# A nanobody against a ChsH2 OB-fold protein

An arginine sits between an isoleucine and a leucine on one strand of this target, a long positive side chain in a largely uncharged site. What should a binder place against such a surface?

The target is a ChsH2 C-terminal OB-fold domain-containing protein from Terriglobia, possibly just one domain of it: MTGTVYTETTIYSPPEAFAGEAPYQLAIIHLDSGIRLTARIHGDPVRIGDRVALDEVHNSIHYFRKANLEVSHEHDPPRD

The starting binder is a nanobody: EVQLVESGGGLVQAGGSLRLSCAASGFTISNALGTWYRQAPGKEREWVAAIDIDGKTNYADSVKGRFTISRDNSKNTVYLQMNSLKPEDTAVYYCNVIVILSDGRLGEYWGQGTQVTVSS

Modelled complex:
Amino acid sequence: MTGTVYTETTIYSPPEAFAGEAPYQLAIIHLDSGIRLTARIHGDPVRIGDRVALDEVHNSIHYFRKANLEVSHEHDPPRD
Amino acid sequence: EVQLVESGGGLVQAGGSLRLSCAASGFTISNALGTWYRQAPGKEREWVAAIDIDGKTNYADSVKGRFTISRDNSKNTVYLQMNSLKPEDTAVYYCNVIVILSDGRLGEYWGQGTQVTVSS
């Protein structure tokens, strides 16, 4: 399940009941199927237009991560 | 400021029904995703049901066929009709709304929660 980030925002100060979950990034994903899906982002932050893939569904929340652009083997050196 | 106010929780016998309401002020829910979550003591928060901006609904398998999410845009309110309630449905139910703001960013809002207790 893959798509493109339609819009996003980072939540720094959620309600007190959920403060331990911050910060997290919300996104609307335009799936390649044509459907829009609201998701949270795992890993590196995303920007509008980034390609993303479903990472996991936890507690019925969809988590997406940046699509891995280099799938054959790593030609670039690791970076921090 | 945006407010979400949940109501309709309470104590009910197994097999009974409740209708939860999530009334929004400060924004229009017709341009928003509405979601119900629940959390029982000592458990992780569980997604229950969602209604998207196009009115499409989705349900967790544990509630499918028993719960119905709906939206009344004229009342700016999201509802959760809960039928055939079981003791396992006992939890605090939270309304969550995600809206596309005028600048194109997302706003996320939560209600304070409403207790549902299902006795056997």

All structures and outcomes here are computed, so real binding may differ. Numbering runs sequentially along each chain, without an antibody scheme. Each step makes replacements in the binder and is compared with the template, the best design so far.

## CDR3, CDR1 and the target's strands

What happens if we change Ile98 to Gln, Arg105 to Gln and Leu106 to Asp?

Prediction: The modelled interaction gets weaker, with no reliable pose. In the template, Ile98 rests on the target's Leu26 and Thr38, Leu106 covers Thr7 and Leu26 through Ile28, and Arg105 only grazes the surface. Polar groups probably suit this hydrophobic patch poorly.

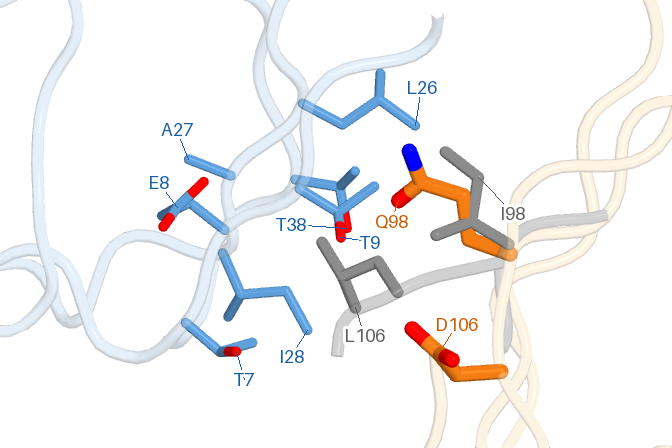
Leu106 to Asp and Ile98 to Gln, overlaid on the template's pose near Leu26, Ile28 and Thr38, with old side chains gray, new ones orange and target residues blue. Only one of the repeated predictions is pictured each time, with dashes for its possible hydrogen bonds; a bond that most other predictions lack is treated as absent in the text.

How about Leu33 to Phe, Gly104 to Ala and Leu106 to Val?

Prediction: This set is predicted to impair binding, and its placement is uncertain. The template's Leu33 touches the target's Thr38, and the Gly104 backbone hydrogen-bonds to Thr7. All three new residues are nonpolar, so shape may matter as much as hydrophobicity.

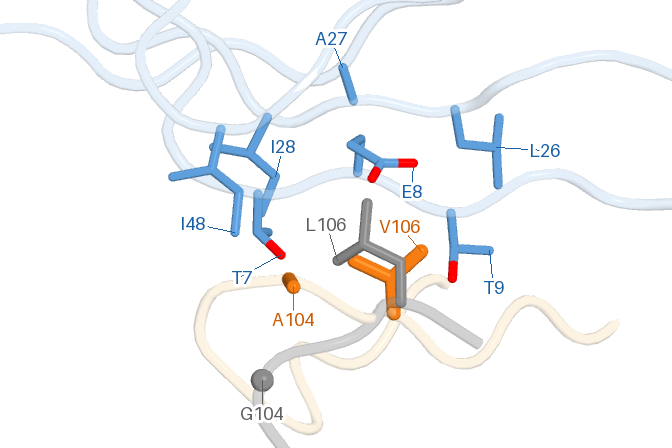
Leu106 to Val and Gly104 to Ala, overlaid on the template's pose near Thr7 and Leu26.

What follows from Leu33 to Val, Asn58 to Leu and Ile98 to Val?

Prediction: This design comes out far ahead and becomes the template. The pose shifts: Val33 meets the target's Ile28 instead of Thr38, Val98 adds Ile28 to its partners, and Leu58 brushes Ile35 and Leu37, where Asn had no steady contact. Framework Tyr37 and Arg45 now reach the target's Asn59–Ser60 loop, though Arg45 leaves Phe18. Smaller side chains may let the surfaces settle together, but no single replacement can take the credit.

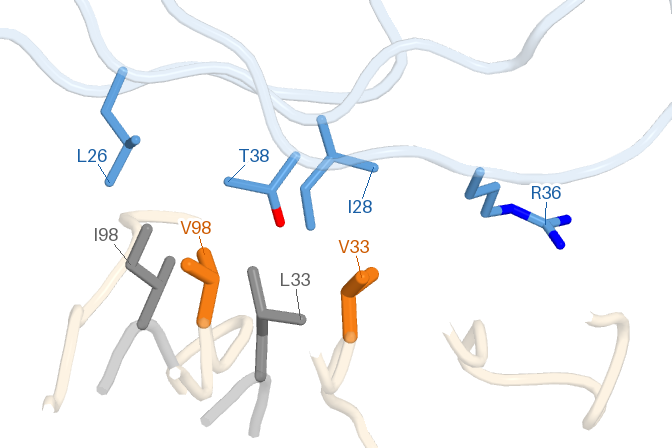
Ile98 to Val and Leu33 to Val beside Leu26, Ile28 and Thr38.

## Arg36, Ile35 and their surroundings

Where do Asp52 to Tyr, Ile53 to Lys and Gly104 to Thr take us?

Prediction: They are predicted to destabilize the complex severely, leaving no dependable pose. The template's Asp52 forms a salt bridge with the target's Arg36 and hydrogen-bonds to its backbone, while Ile53 leans on the same arginine. Removing a negative charge and adding a positive one here is a plausible cause.

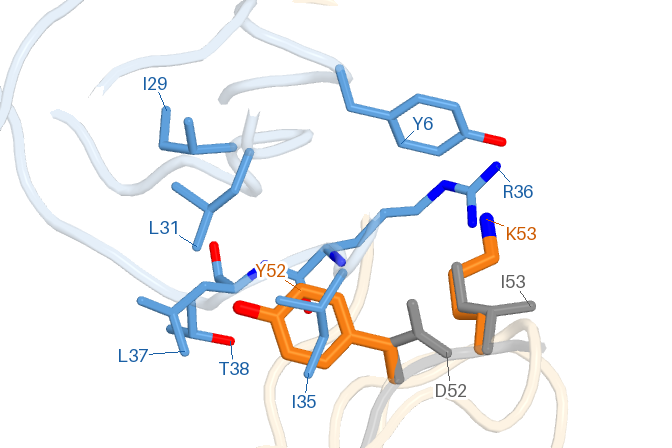
Asp52 to Tyr and Ile53 to Lys, overlaid on the template's pose around Arg36.

And Leu58 to His, Arg105 to Lys and Leu106 to Arg?

Prediction: The modelled interaction gets much weaker, and the pose is unresolved. Positions 58 and 105 touch only lightly in the template, but Leu106 lies across the target's Thr7–Thr9 and Leu26–Ile28 stretches, with a backbone hydrogen bond to Thr9. Burying a charge there is probably costly.

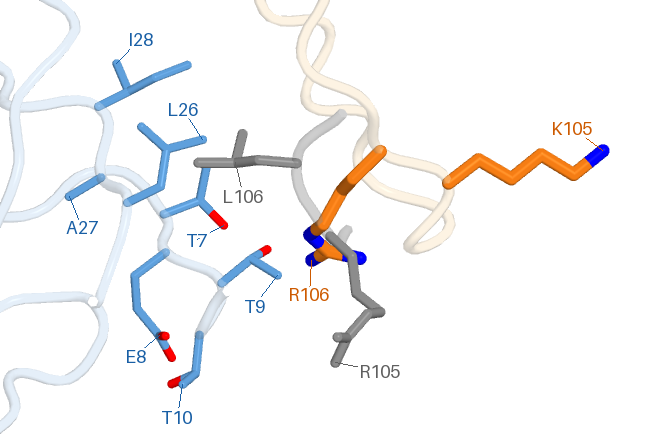
Leu106 to Arg and Arg105 to Lys, overlaid on the template's pose near Thr9 and Leu26.

What should we expect from Leu58 to Phe and Val98 to Pro?

Prediction: The pair falls far behind, with no settled placement. The template's Val98 sits against the target's Leu26, Ile28 and Thr38. Proline lacks a backbone NH and may distort the base of CDR3, and the larger ring at 58 could also contribute.

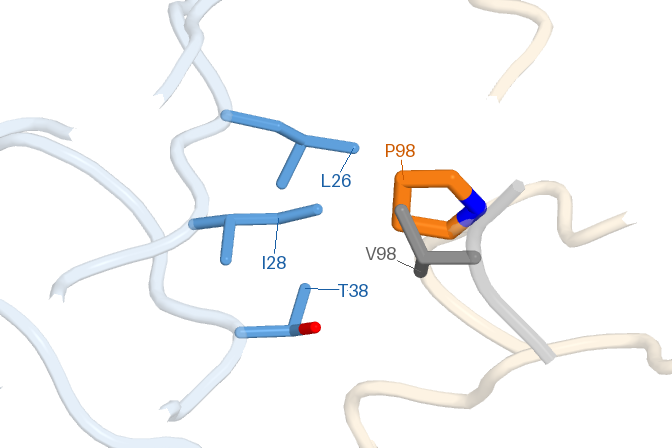
Val98 to Pro with Leu26, Ile28 and Thr38.

What do the binder's Gly34 to Ala, Ile53 to Pro and Lys56 to Ile do?

Prediction: They are predicted to stabilize the complex, and all carry forward. Ile56 gives up lysine's hydrogen bond to the backbone of the target's Gly34 and nestles against that glycine and Ile35. Pro53 keeps the contact with Arg36, and Ala34 makes no steady contact. Val33 also reaches Arg36, while Val98 loses Leu26. Nonpolar packing and a stiffer CDR2 may both help.

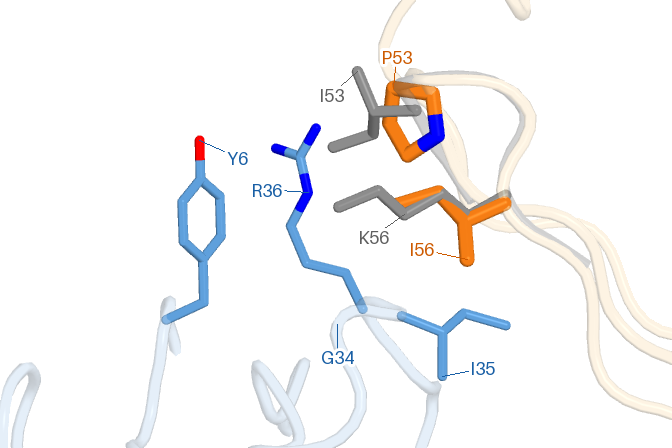
Lys56 to Ile and Ile53 to Pro beside the target's Gly34, Ile35 and Arg36.

## The surface around Ile28

How does the binder fare with Leu58 to Gly, Ile100 to Val and Leu106 to Ile?

Prediction: Binding is expected to suffer greatly. Val100 only skims the target's Tyr6, Thr7 and Ile28, where isoleucine sat snugly. Ile106 loses Leu26 through Ile28 and the hydrogen bond to Thr9, and Gly58 no longer reaches Leu37. Isoleucine branches closer to the backbone than leucine, which may explain its poorer reach at 106.

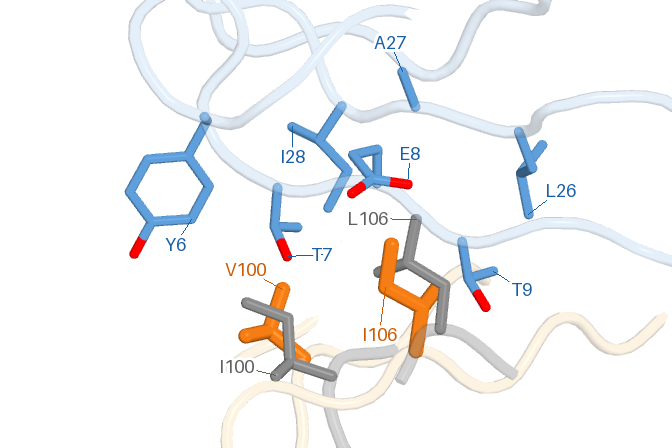
Leu106 to Ile and Ile100 to Val with Tyr6, Thr9, Leu26 and Ile28.

What about Asp54 to Tyr, Ile100 to Glu and Arg105 to Lys?

Prediction: This variant comes out far behind. Tyr54 loses aspartate's salt bridge to the target's Arg36, and Pro53 slips off that residue too. Glu100 gains a hydrogen bond to Tyr6 but leaves Thr7 and Ile28, while Lys105 keeps the Thr9 contact. The new bond apparently cannot repay the lost charge pairing and packing.

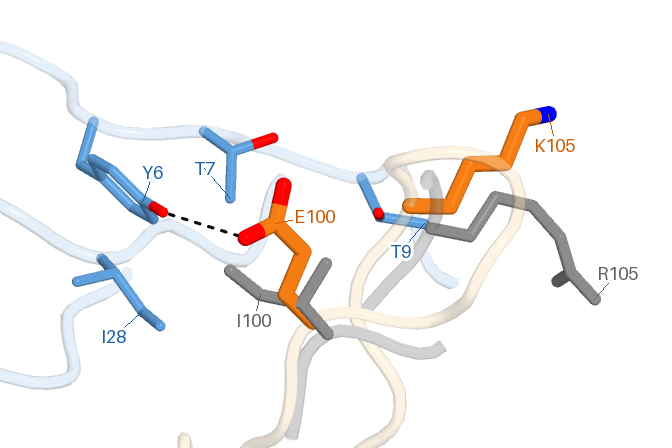
Ile100 to Glu and Arg105 to Lys near Tyr6, Thr9 and Ile28.

What is the effect of Val33 to Leu with Asp52 to Gly?

Prediction: The complex is strongly destabilized in the model, and no clear pose emerges. The template's Val33 fits against the target's Ile28, Arg36 and Leu37, where leucine may be too long. Glycine at 52 has no side chain to lay against Ile35 and Arg36.

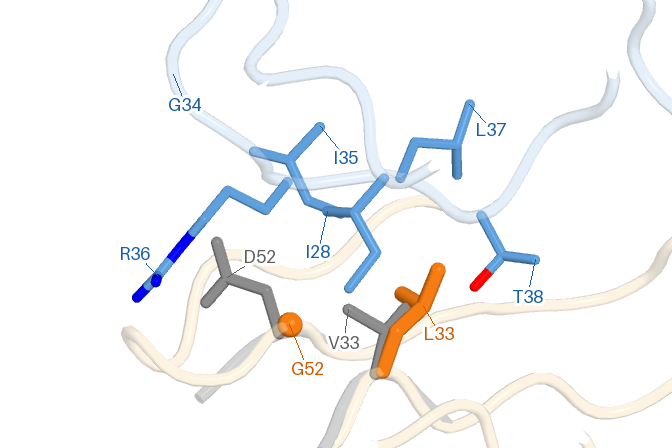
Val33 to Leu and Asp52 to Gly, overlaid on the template's pose near Ile28 and Arg36.

What if we make Ile56 to Trp, Gly104 to Met and Leu106 to His?

Prediction: The modelled interaction weakens sharply, with no trustworthy pose. The template's Ile56 lies on the target's Gly34 and Ile35, and Gly104 is just in reach of Thr7. Added bulk may crowd these spots, and histidine's polar ring probably mimics Leu106 poorly.

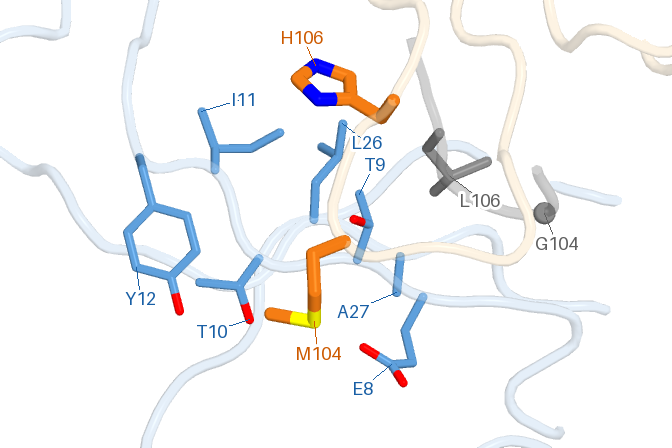
Leu106 to His and Gly104 to Met near Thr9 and Leu26.

## The rim and the two flanking strands

How do Ser30 to Arg and Gly107 to Leu compare?

Prediction: They are predicted to improve binding and join the template. Neither position steadily touches the target before or after, and Arg105 loses its packing on the target's Thr9, so the contacts do not explain the gain.

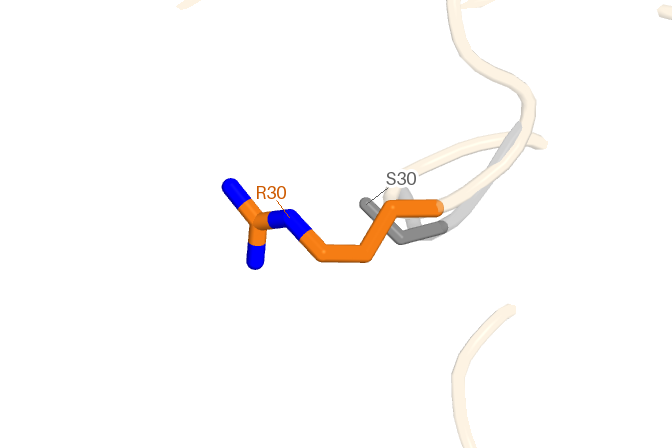
Ser30 to Arg, with no target residue close enough to draw.

What comes of Pro53 to Asn and Leu106 to Val?

Prediction: The modelled interaction gets weaker. Asn53 only grazes the target's Arg36 and Tyr6. Val106 keeps Thr7 and Thr9 but loses Leu26 through Ile28 and the backbone bond to Thr9, and Gly104 loses its bond to Thr7. Asp52 regains a salt bridge with Arg36, yet valine seems too short to span both strands.

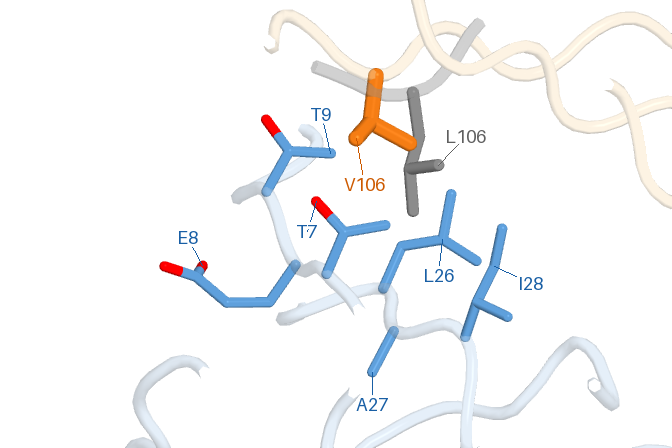
Leu106 to Val with Thr7, Thr9, Leu26 and Ile28.

Where do we land with Asn31 to Tyr, Asp52 to Tyr and Leu106 to Ser?

Prediction: The design lands far behind, without a convincing pose. The template's Asn31 scarcely meets the target's Arg36, so the likelier causes are losing Asp52's hold on that strand and leaving the patch under Leu106 uncovered.

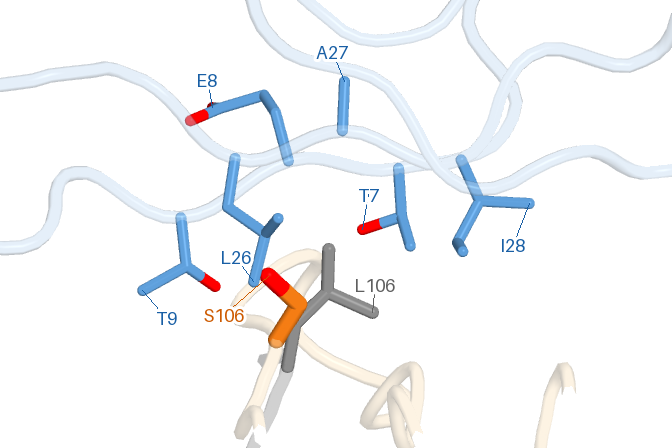
Leu106 to Ser, overlaid on the template's pose near Thr9 and Leu26.

And with Asp52 to Gly, Gly104 to Tyr and Glu108 to Leu?

Prediction: Binding is predicted to be badly impaired, and the placement is doubtful. In the template, Glu108 rests on the target's Leu26, which seems a reasonable neighbor for leucine. That shifts suspicion to Asp52's bond with the Arg36 backbone and Gly104's with Thr7.

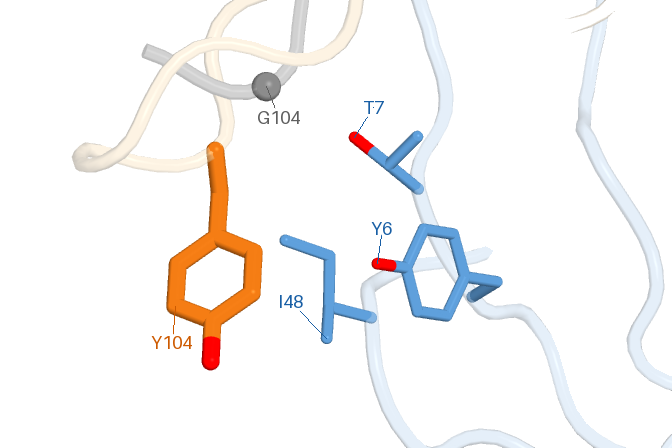
Gly104 to Tyr near Tyr6, Thr7 and Ile48.

What do Leu58 to Phe, Gly104 to Phe and Arg105 to Ile bring?

Prediction: They are predicted to destabilize the complex greatly. Phe58 keeps the target's Ile35 but trades Leu37 for Met1. Phe104 reaches Ile48, and its backbone bond moves from Thr7 to Thr9, while the binder's Asp103 takes over Thr7. Ile105, like arginine, just brushes Thr9. The loop seems to shift register, so new contacts need not mean a better fit.

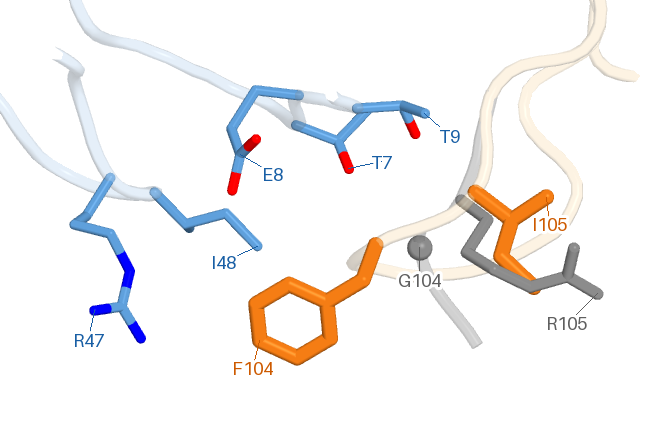
Gly104 to Phe and Arg105 to Ile with Thr7, Thr9 and Ile48.

How does the model treat Val33 to Gln and Asp52 to His?

Prediction: The interaction gets far weaker in the model, and no firm pose is found. Glutamine puts a polar amide where valine meets the target's Ile28, and histidine replaces the small acid beside Arg36 with a ring. Either could be responsible.

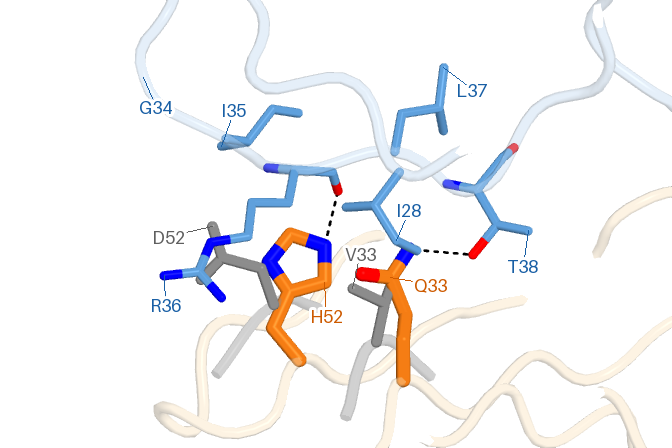
Asp52 to His and Val33 to Gln, overlaid on the template's pose near Ile28 and Arg36.

## The whole interface

The best design carries Arg30, Val33, Ala34, Pro53, Ile56, Leu58, Val98 and Leu107. It comes out far ahead of the start in the prediction, with a confidently modelled interface.

Its sequence is: EVQLVESGGGLVQAGGSLRLSCAASGFTIRNAVATWYRQAPGKEREWVAAIDPDGITLYADSVKGRFTISRDNSKNTVYLQMNSLKPEDTAVYYCNVVVILSDGRLLEYWGQGTQVTVSS

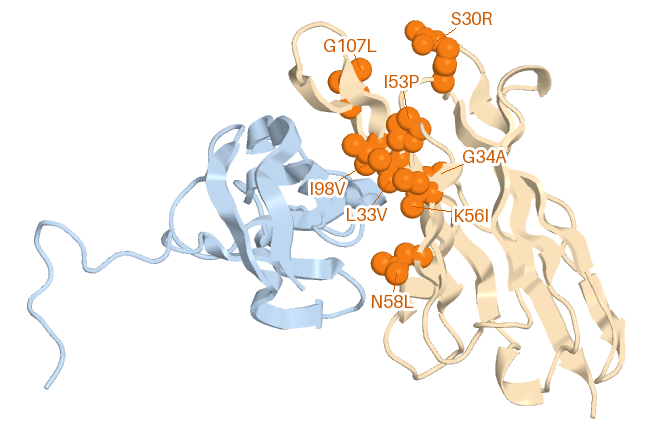
The whole final complex, target pale blue and binder pale orange, with side chains that differ from the start as orange spheres.

So what does this target want? Around its Arg36, the predictions favor small acids: Asp52 to bond with the backbone and Asp54 for a salt bridge, with Pro53 packed between them. Over its Ile28, Ile35 and Leu37, they favor well-sized aliphatic side chains, namely Val33, Val98, Ile100, Ile56 and Leu58.

Along the target's Thr7–Thr9 strand, they favor backbone hydrogen bonds from Gly104 and Leu106, with the leucine reaching across to Leu26 through Ile28. Framework Tyr37, Arg45, Trp47 and Trp110, never varied here, cover the region around the target's Ser60 and its Pro15–Phe18 loop.

The predictions argue against polar or charged groups on the hydrophobic patch, added rings at 33, 56 or 58, and replacing Asp52, Gly104 or Leu106. Every variant altering one of those last three comes out behind, though always with other replacements alongside, so each individual role remains an inference.